# A nanobody against LolA

The target is LolA from Spirochaetota, a carrier protein that delivers lipoproteins to the bacterial outer membrane. The site is a stretch of beta strands and adjoining loops, where small side chains such as threonine and valine lie among polar and charged ones.

Target sequence: MKISRKAAFLQIILLIIMMLNSDASAFRFDFTTVSDIVDNIKKRFSKIDSYQANFTIVSEKMGKTKQQTGIIRYKADNKLSIEFTQPYGQKIVSNGRMMWIYIPSMNVVAEQDLNPDSGIFSPGTKSGLNWLFSKYHYRFDSKDQPAAQEDGTKEYTLFLKQKESRRGFRKLKLWVTEKYFIVRARGETTSGKTIDITFSNLKIDAGLSNSMFKFDIPARARVIKNPMIAEE

Starting nanobody sequence: QVKLQESGGGLVQPGESLTLSCAVSVRTLRIILIGWYRQAPGKQREMVASIYDDGLLVYLDSVKGRFTVSRDNTKNTVKLQMNSLKPEDTAIYYCNAILRSRYVSDTYWGQGTQVTVSS

Here is the predicted structure of the unmutated complex.
Amino acid sequence: MKISRKAAFLQIILLIIMMLNSDASAFRFDFTTVSDIVDNIKKRFSKIDSYQANFTIVSEKMGKTKQQTGIIRYKADNKLSIEFTQPYGQKIVSNGRMMWIYIPSMNVVAEQDLNPDSGIFSPGTKSGLNWLFSKYHYRFDSKDQPAAQEDGTKEYTLFLKQKESRRGFRKLKLWVTEKYFIVRARGETTSGKTIDITFSNLKIDAGLSNSMFKFDIPARARVIKNPMIAEE
Amino acid sequence: QVKLQESGGGLVQPGESLTLSCAVSVRTLRIILIGWYRQAPGKQREMVASIYDDGLLVYLDSVKGRFTVSRDNTKNTVKLQMNSLKPEDTAIYYCNAILRSRYVSDTYWGQGTQVTVSS
Repeated sequence: MKISRKAAFLQIILLIIMMLNSDASAFRFDFTTVSDIVDNIKKRFSKIDSYQANFTIVSEKMGKTKQQTGIIRYKADNKLSIEFTQPYGQKIVSNGRMMWIYIPSMNVVAEQDLNPDSGIFSPGTKSGLNWLFSKYHYRFDSKDQPAAQEDGTKEYTLFLKQKESRRGFRKLKLWVTEKYFIVRARGETTSGKTIDITFSNLKIDAGLSNSMFKFDIPARARVIKNPMIAEE
Repeated sequence: QVKLQESGGGLVQPGESLTLSCAVSVRTLRIILIGWYRQAPGKQREMVASIYDDGLLVYLDSVKGRFTVSRDNTKNTVKLQMNSLKPEDTAIYYCNAILRSRYVSDTYWGQGTQVTVSS
């Protein structure tokens, strides 16, 4: 006879509740682990059909800083649109099978296949999020989590360290709200560049059309095919 | 209702100084990033100077060493000290802030203040 894991789990939960009701008034129980937060981030994202947000990117290398701004749009599964307002006209578009990176100042389009075996994923999508957490060790950034802010709200701060020394971000910090939204990310690349991304004006399930995730290559643009190489 | 109110713009001669100020109307939202953008006629809006909640400062390369952004938390304001002004600094200057509510962040813009450096 098989013992149901749910039935045994329920009995354990009921016993804990009975013990807590006898003594719980004296103590707070907080067993939230970093893995629980990561699982909840993934779960939250898996329920989203679409999102749109503004972003602000600040990057620094060797004392030189740049700021970039724009609008990111996502639609399930794995459709992505990033339209820069600074620098104006730059775009990154994915329809889930192909990704285009358009740099109008250079009149160049990078055209990249996103097949699953390539290991190249758009980080603002479900697949990109899953890839991120698969490639990094993660922990809370400090012992006191969620961290209380000046206004009395609480945020989780996660520290991510690359499992293997590869290209990309050597380490990342994520700011995560109590509703499991990533509202800020800060990373350091292996080349020593610091990148800080802040998201704002988040709108969820806004009914984005598929046409927002199409890219028409400009007639005179130079096309570079499959310039990205996945790392193992 | 959140408002960003700029002040301190005006007409100056080359080499002179101005101080712009931006007041944030609410204290119940945390300021994550606040700073200044500018837009000259016929040009794209560009970041001039920004300050993060952890004190990180970001400057446009052409204003580094001449402009200083600072924040006064007691008055809930941000200031831009603009020294050694040049005709190329002529623009409408906008305050911009990212304010964190309980669960999300929102971006806000001021109405702008004119800075004119005569040639």

Residues are numbered sequentially along each chain, without an antibody numbering scheme. All structures and binding changes here are predicted computationally, and none is confirmed by measurement. Every substitution is in the binder, and each mutant is made from, and compared with, the best design so far, called the template.

## CDR2 and its neighbours on the strands

Q: Describe the change in predicted affinity resulting from tyrosine 52 to phenylalanine.

A: Predicted affinity falls sharply. In the template, Tyr52 of CDR2 rests against target Val58, Arg184 and Asp196. Phenylalanine keeps the ring and drops only the hydroxyl, yet the mutant cannot be placed reliably on the target, so there are no new contacts to explain the loss. The starting design remains the template.

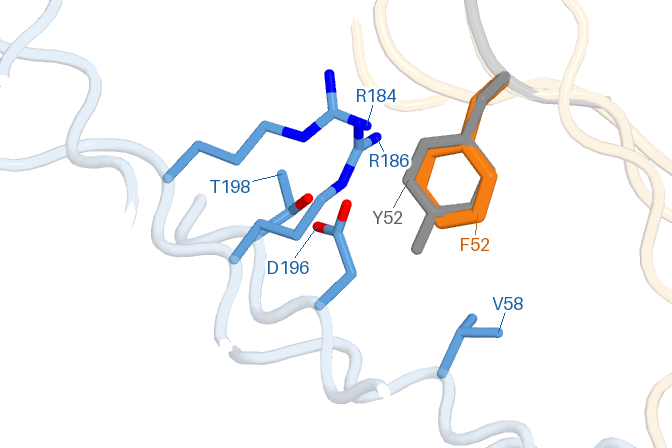
Tyrosine 52 to phenylalanine, laid onto the template's pose, with the old side chain gray, the new one orange and target residues including Val58, Arg184 and Asp196 blue. Here and below, any dashes link polar atoms that lie close in one sampled model; the description keeps to bonds found in a majority of the models.

Q: Would tyrosine 59 to glycine, with serine 105 to arginine, be a step backward for this binder?

A: No, the prediction is more like standing still. In CDR2, Gly59 gives up the backbone hydrogen bond to target Thr65. In CDR3, Arg105 keeps serine's contacts with target Ser200 and Asn201, reaches target Val183 and forms a salt bridge with target Glu155. Binder Arg30 loses its own bridge to that glutamate, while binder Arg100 gains one to target Asp151. Gains and losses appear to cancel, and neither substitution is kept.

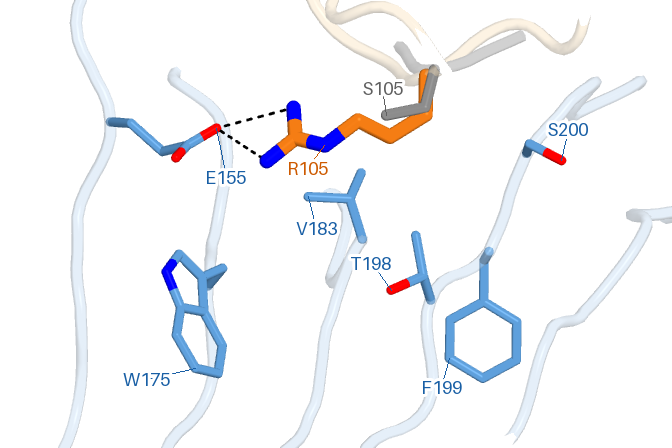
Serine 105 to arginine, with target Glu155, Val183 and Ser200.

Q: Is isoleucine 98 to serine, with threonine 107 to phenylalanine, harmful or helpful to the complex?

A: Very harmful, as modelled. In the template's CDR3, Ile98 lies against target Thr198, and Thr107 hydrogen-bonds to target Ser200 and Asn201. The mutant has no dependable bound arrangement and is dropped. Shrinking a hydrophobic side chain, replacing a hydroxyl with a bulky ring, or both could be responsible.

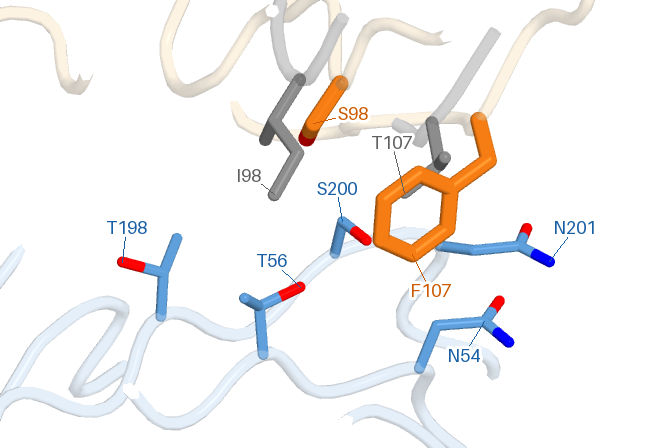
Isoleucine 98 to serine and threonine 107 to phenylalanine, with target Thr198, Ser200 and Asn201.

Q: Weaker or stronger: the binder with leucine 33 to tyrosine and tyrosine 52 to threonine?

A: Much weaker, by prediction. Leu33 of CDR1 normally meets target Thr56, while binder Tyr52 covers target Val58. The mutant's position on the target is uncertain, so crowding at 33 and lost reach at 52 are only possibilities. The template stays.

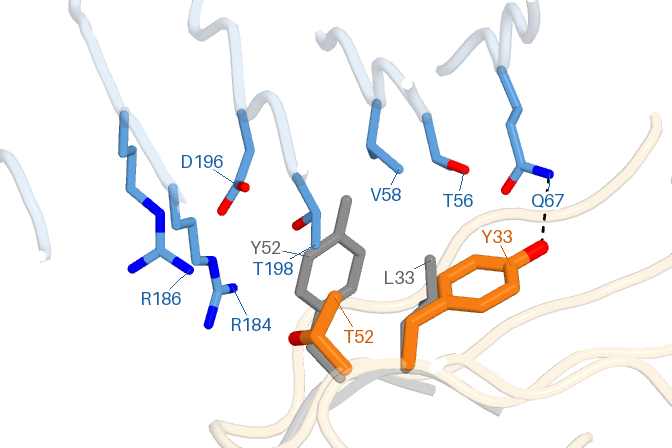
Leucine 33 to tyrosine and tyrosine 52 to threonine, with target Thr56, Val58 and Asp196.

Q: Would the mutant with tyrosine 52 to phenylalanine and tyrosine 59 to methionine bind less well than the template?

A: Yes, it is expected to bind less well. Phe52 touches the same target residues as tyrosine, and Met59 keeps the hydrogen bond to target Thr65, which uses the binder's backbone and needs no particular side chain. These contacts do not explain the decline. Neither substitution goes forward.

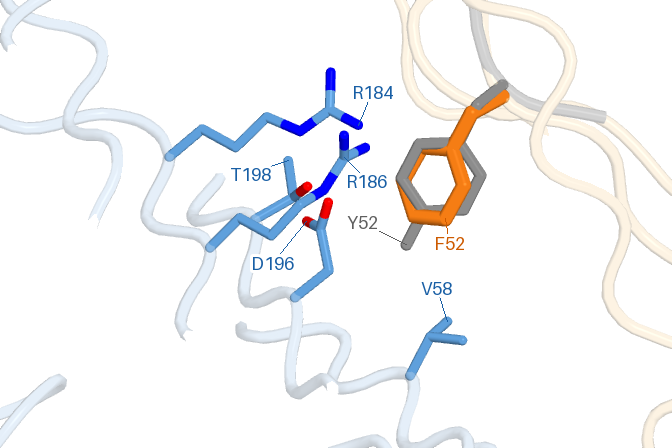
Tyrosine 52 to phenylalanine, with target Val58, Arg184 and Asp196.

## CDR1, CDR3 and the acidic patch

Q: Is leucine 33 to isoleucine bad news for binding?

A: No, good news: predicted binding rises. Both side chains sit against target Thr56, but isoleucine branches closer to the backbone. Elsewhere, binder Tyr52 gains a hydrogen bond to target Gln67 and leaves target Arg184, binder Leu56 meets target Val58, and binder Arg102 leaves target Thr153. The new shape may let CDR2 settle more favorably on the strands. This mutant becomes the template.

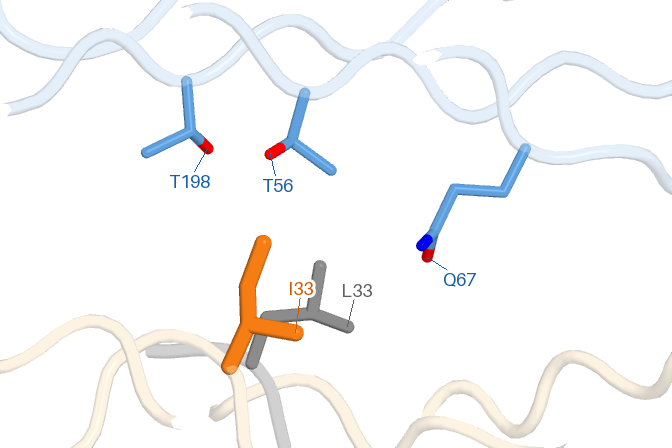
Leucine 33 to isoleucine, with target Thr56, Gln67 and Thr198.

Q: How does predicted affinity change with isoleucine 33 to leucine and aspartate 106 to asparagine?

A: Predicted affinity falls. Leu33 still meets target Thr56, but binder Tyr52 loses its bond to target Gln67 and binder Leu56 leaves target Val58. In CDR3, Asn106 only grazes target Ser200 and Asn201, as aspartate does. The reversal of the earlier gains points to position 33, though an effect of Asn106 is not excluded. The template keeps Ile33.

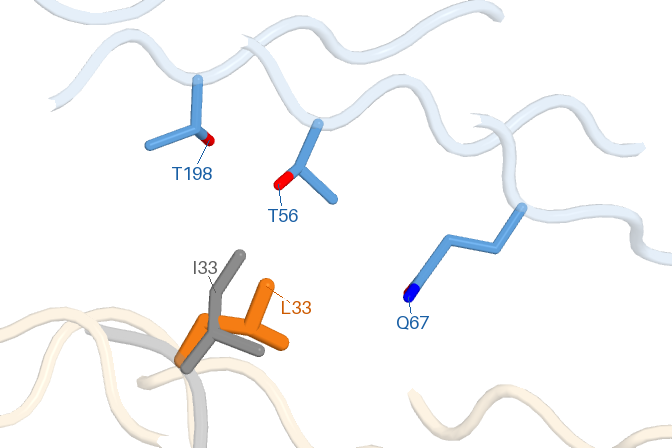
Isoleucine 33 to leucine, with target Thr56, Gln67 and Thr198.

Q: Would arginine 102 to tyrosine be a step backward?

A: Yes, predicted binding worsens greatly. In this template, Arg102 of CDR3 forms a salt bridge with target Glu178. Tyrosine, being uncharged, cannot replace that pairing and lies against target Thr153 instead. Binder Ser50 also loses its hydrogen bond to target Gln67, and binder Ile98 leaves target Thr198. Some contacts form elsewhere, but positive charge seems to matter more beside this acidic loop. Arg102 stays.

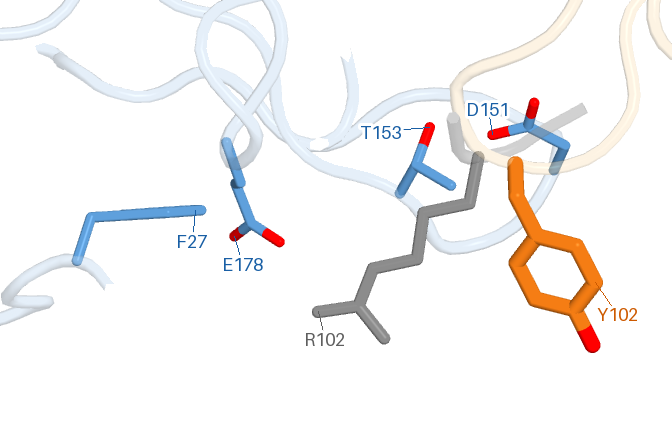
Arginine 102 to tyrosine, with target Asp151, Thr153 and Glu178.

Q: Is threonine 28 to asparagine, with serine 101 to glycine, harmful or helpful to the complex?

A: Helpful, according to the prediction. Neither original residue holds a lasting contact with the target. Afterward, Asn28 of CDR1 just brushes target Asp151, and Gly101 of CDR3 still has no steady partner. The gains lie further along CDR3: Arg102 meets target Thr153, Tyr103 makes a backbone hydrogen bond to target Thr177, and Val104 reaches target Leu202. Glycine's backbone freedom may help the loop settle, but the two substitutions are not tested separately. Both join the template.

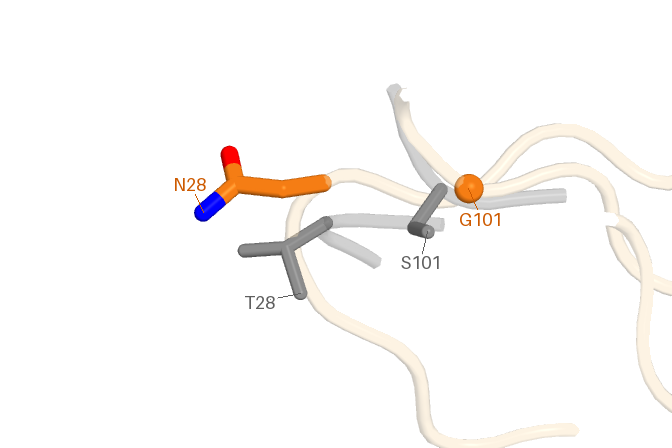
Threonine 28 to asparagine and serine 101 to glycine, with no target residue near enough to draw.

Q: Weaker or stronger: the binder with arginine 30 to alanine and arginine 100 to methionine?

A: Far weaker, as computed. In the template, Arg30 of CDR1 forms salt bridges with target Asp151 and Glu155, and Arg100 of CDR3 pairs with the same glutamate while leaning on target Val183. No reliable complex emerges for the mutant, plausibly because neutral side chains leave this acidic patch without partners. Either loss could dominate, and both arginines stay.

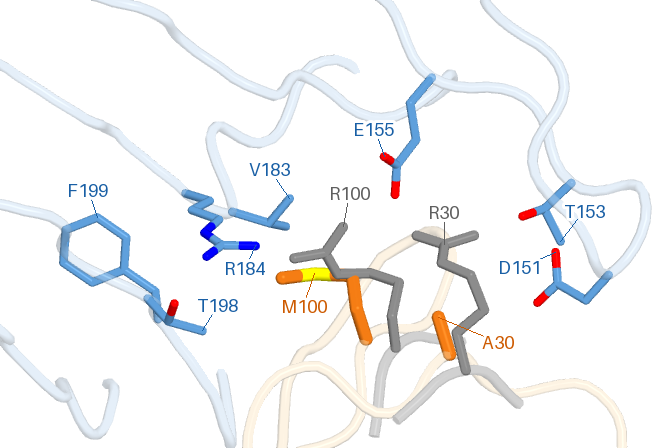
Arginine 30 to alanine and arginine 100 to methionine, laid onto the template's pose, with target Asp151, Glu155 and Val183.

Q: Would the mutant with isoleucine 32 to threonine and serine 105 to tryptophan bind less well than the template?

A: Yes, less well by prediction. Position 32 of CDR1 only skims the target with either residue. Trp105 keeps the backbone bond to target Asn201 but lies on target Val183 instead of Ser200. Binder Arg100 loses that valine and ends up near the like charge of target Arg184, and CDR3's recent contacts with target Thr177 and Leu202 disappear. The large ring may displace its neighbours, although Thr32 could contribute. Neither is kept.

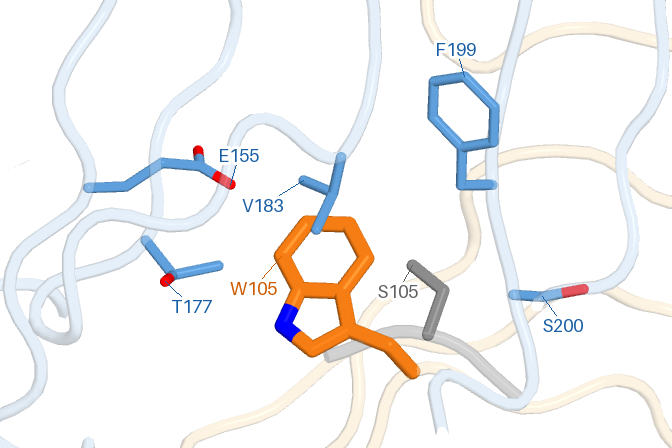
Serine 105 to tryptophan, with target Glu155, Val183 and Ser200.

## CDR2 around target Gln67

Q: Is serine 50 to glutamine bad news for binding?

A: Yes, predicted binding suffers badly. Gln50 of CDR2 hydrogen-bonds to target Gln67 just as serine does, but binder Tyr37, in the framework, and binder Tyr52 both lose their bonds to that residue. The longer side chain probably disrupts a shared polar network, and a new salt bridge from binder Asp54 to target Arg184 does not compensate. Ser50 stays.

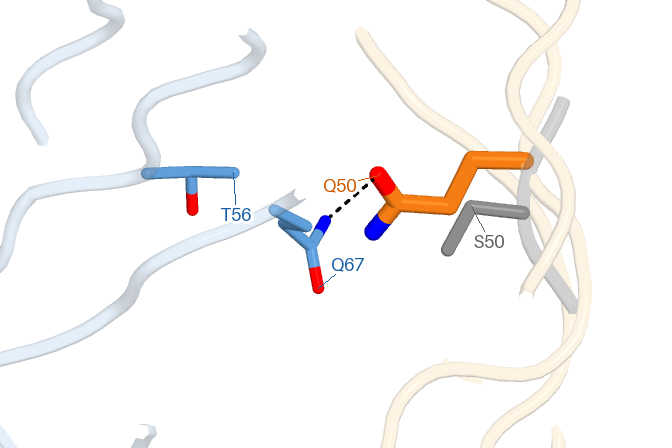
Serine 50 to glutamine, with target Thr56 and Gln67.

Q: What happens to predicted affinity with aspartate 53 to tyrosine and valine 58 to leucine?

A: Predicted affinity falls steeply. Asp53 of CDR2 forms a salt bridge with target Arg184, whereas Tyr53 finds no stable partner. Binder Leu58 keeps valine's contact with target Thr65 and adds target Val58. Bonds from binder Ser50, Arg102 and Tyr103 also vanish. The lost charge pair is a likely cause, but the leucine cannot be cleared. The template is unchanged.

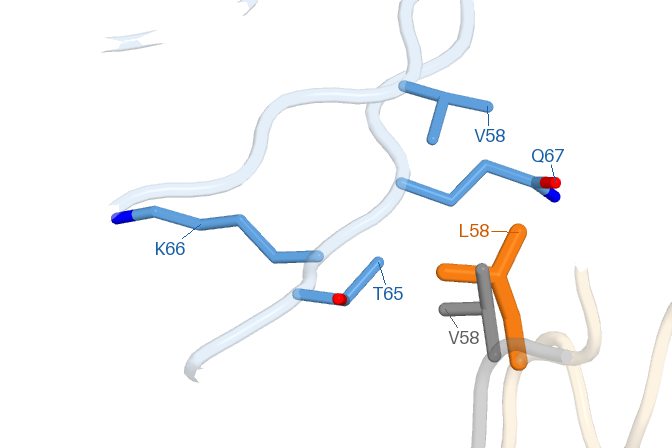
Binder valine 58 to leucine, with target Val58, Thr65, Lys66 and Gln67.

## Along target Asp196 to Leu202

Q: Would leucine 29 to tyrosine, with threonine 107 to leucine, be a step backward?

A: No, predicted binding stays about where it is. Position 29 of CDR1 goes from a glancing contact with target Asp151 to nothing steady. Leu107 loses threonine's side-chain hydrogen bonds to target Ser200 and Asn201 but keeps the backbone bond to the latter, suggesting that the hydroxyl is dispensable. Neither substitution is adopted.

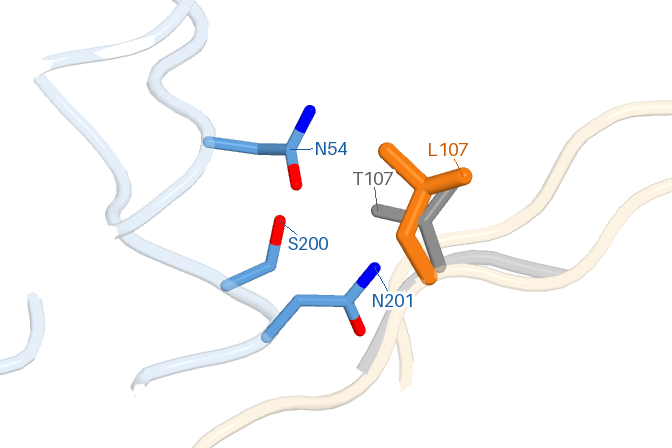
Threonine 107 to leucine, with target Asn54, Ser200 and Asn201.

Q: Is tyrosine 52 to leucine, with aspartate 106 to asparagine, harmful or helpful to the complex?

A: Helpful, as modelled. Leu52 gives up the hydrogen bond to target Gln67, stays on target Val58 and adds target Asp196. Binder Ile32 now reaches target Arg184, and binder Leu56 moves from target Val58 to target Glu60 and Thr65. Asn106 remains at the margin. A branched, medium-sized side chain may fit position 52 better than a ring or a short threonine, though removing the charge at 106 may also help. Both enter the template.

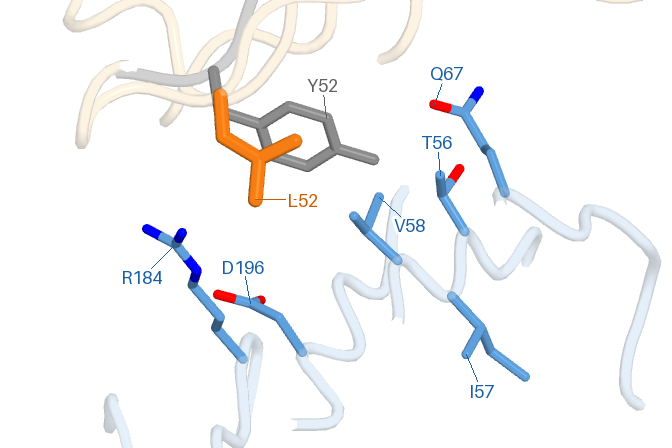
Tyrosine 52 to leucine, with target Val58, Gln67, Arg184 and Asp196.

Q: Weaker or stronger: the binder with valine 104 to phenylalanine and serine 105 to glycine?

A: Neither, by prediction. Val104 of CDR3 touches target Leu202, while Phe104 also spreads over target Phe181, Val183, Phe199 and Ser200. Gly105 retains the backbone bond to target Asn201 but loses serine's packing, and binder Ile32 leaves target Arg184. These losses, or a floppier loop, may offset the broader hydrophobic contact. The template stands.

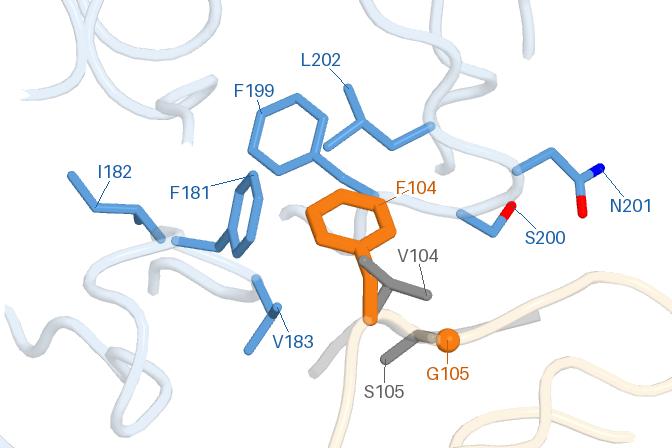
Valine 104 to phenylalanine and serine 105 to glycine, with target Phe181, Phe199, Asn201 and Leu202.

## The whole interface

The best design carries Asn28, Ile33, Leu52, Gly101 and Asn106. Its complex is modelled with confidence, and it is predicted to bind far better than the starting nanobody.

Final sequence: QVKLQESGGGLVQPGESLTLSCAVSVRNLRIIIIGWYRQAPGKQREMVASILDDGLLVYLDSVKGRFTVSRDNTKNTVKLQMNSLKPEDTAIYYCNAILRGRYVSNTYWGQGTQVTVSS

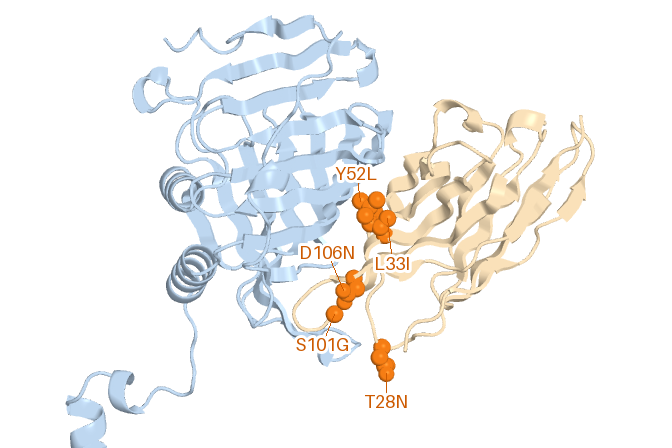
The final complex, with the target pale blue, the binder pale orange and the side chains that differ from the start as orange spheres.

The predictions favor a binder that matches the target's charges. Binder Arg30 and Arg100 face target Glu155, binder Arg102 faces target Glu178, and binder Asp53 and Asp54 pair with target Arg184 and Arg186.

Over target Thr56, Val58 and Thr198, they favor medium-sized aliphatic side chains at binder positions 33, 52 and 98, with isoleucine at 33 the only gain shown in isolation. A small serine at binder position 50 suits the network around target Gln67. Binder positions 105 and 107 hold target Asn201 through their backbones and tolerate some side-chain variety. Binder Asn28 and Gly101 are supported only as a pair, as are Leu52 and Asn106.

The predictions argue against tyrosine at binder position 102, glutamine at 50 and phenylalanine at 52. On the less direct evidence of paired substitutions, they also discourage removing both arginines at 30 and 100, losing the aspartate at 53, and placing bulky rings at 33, 105 or 107.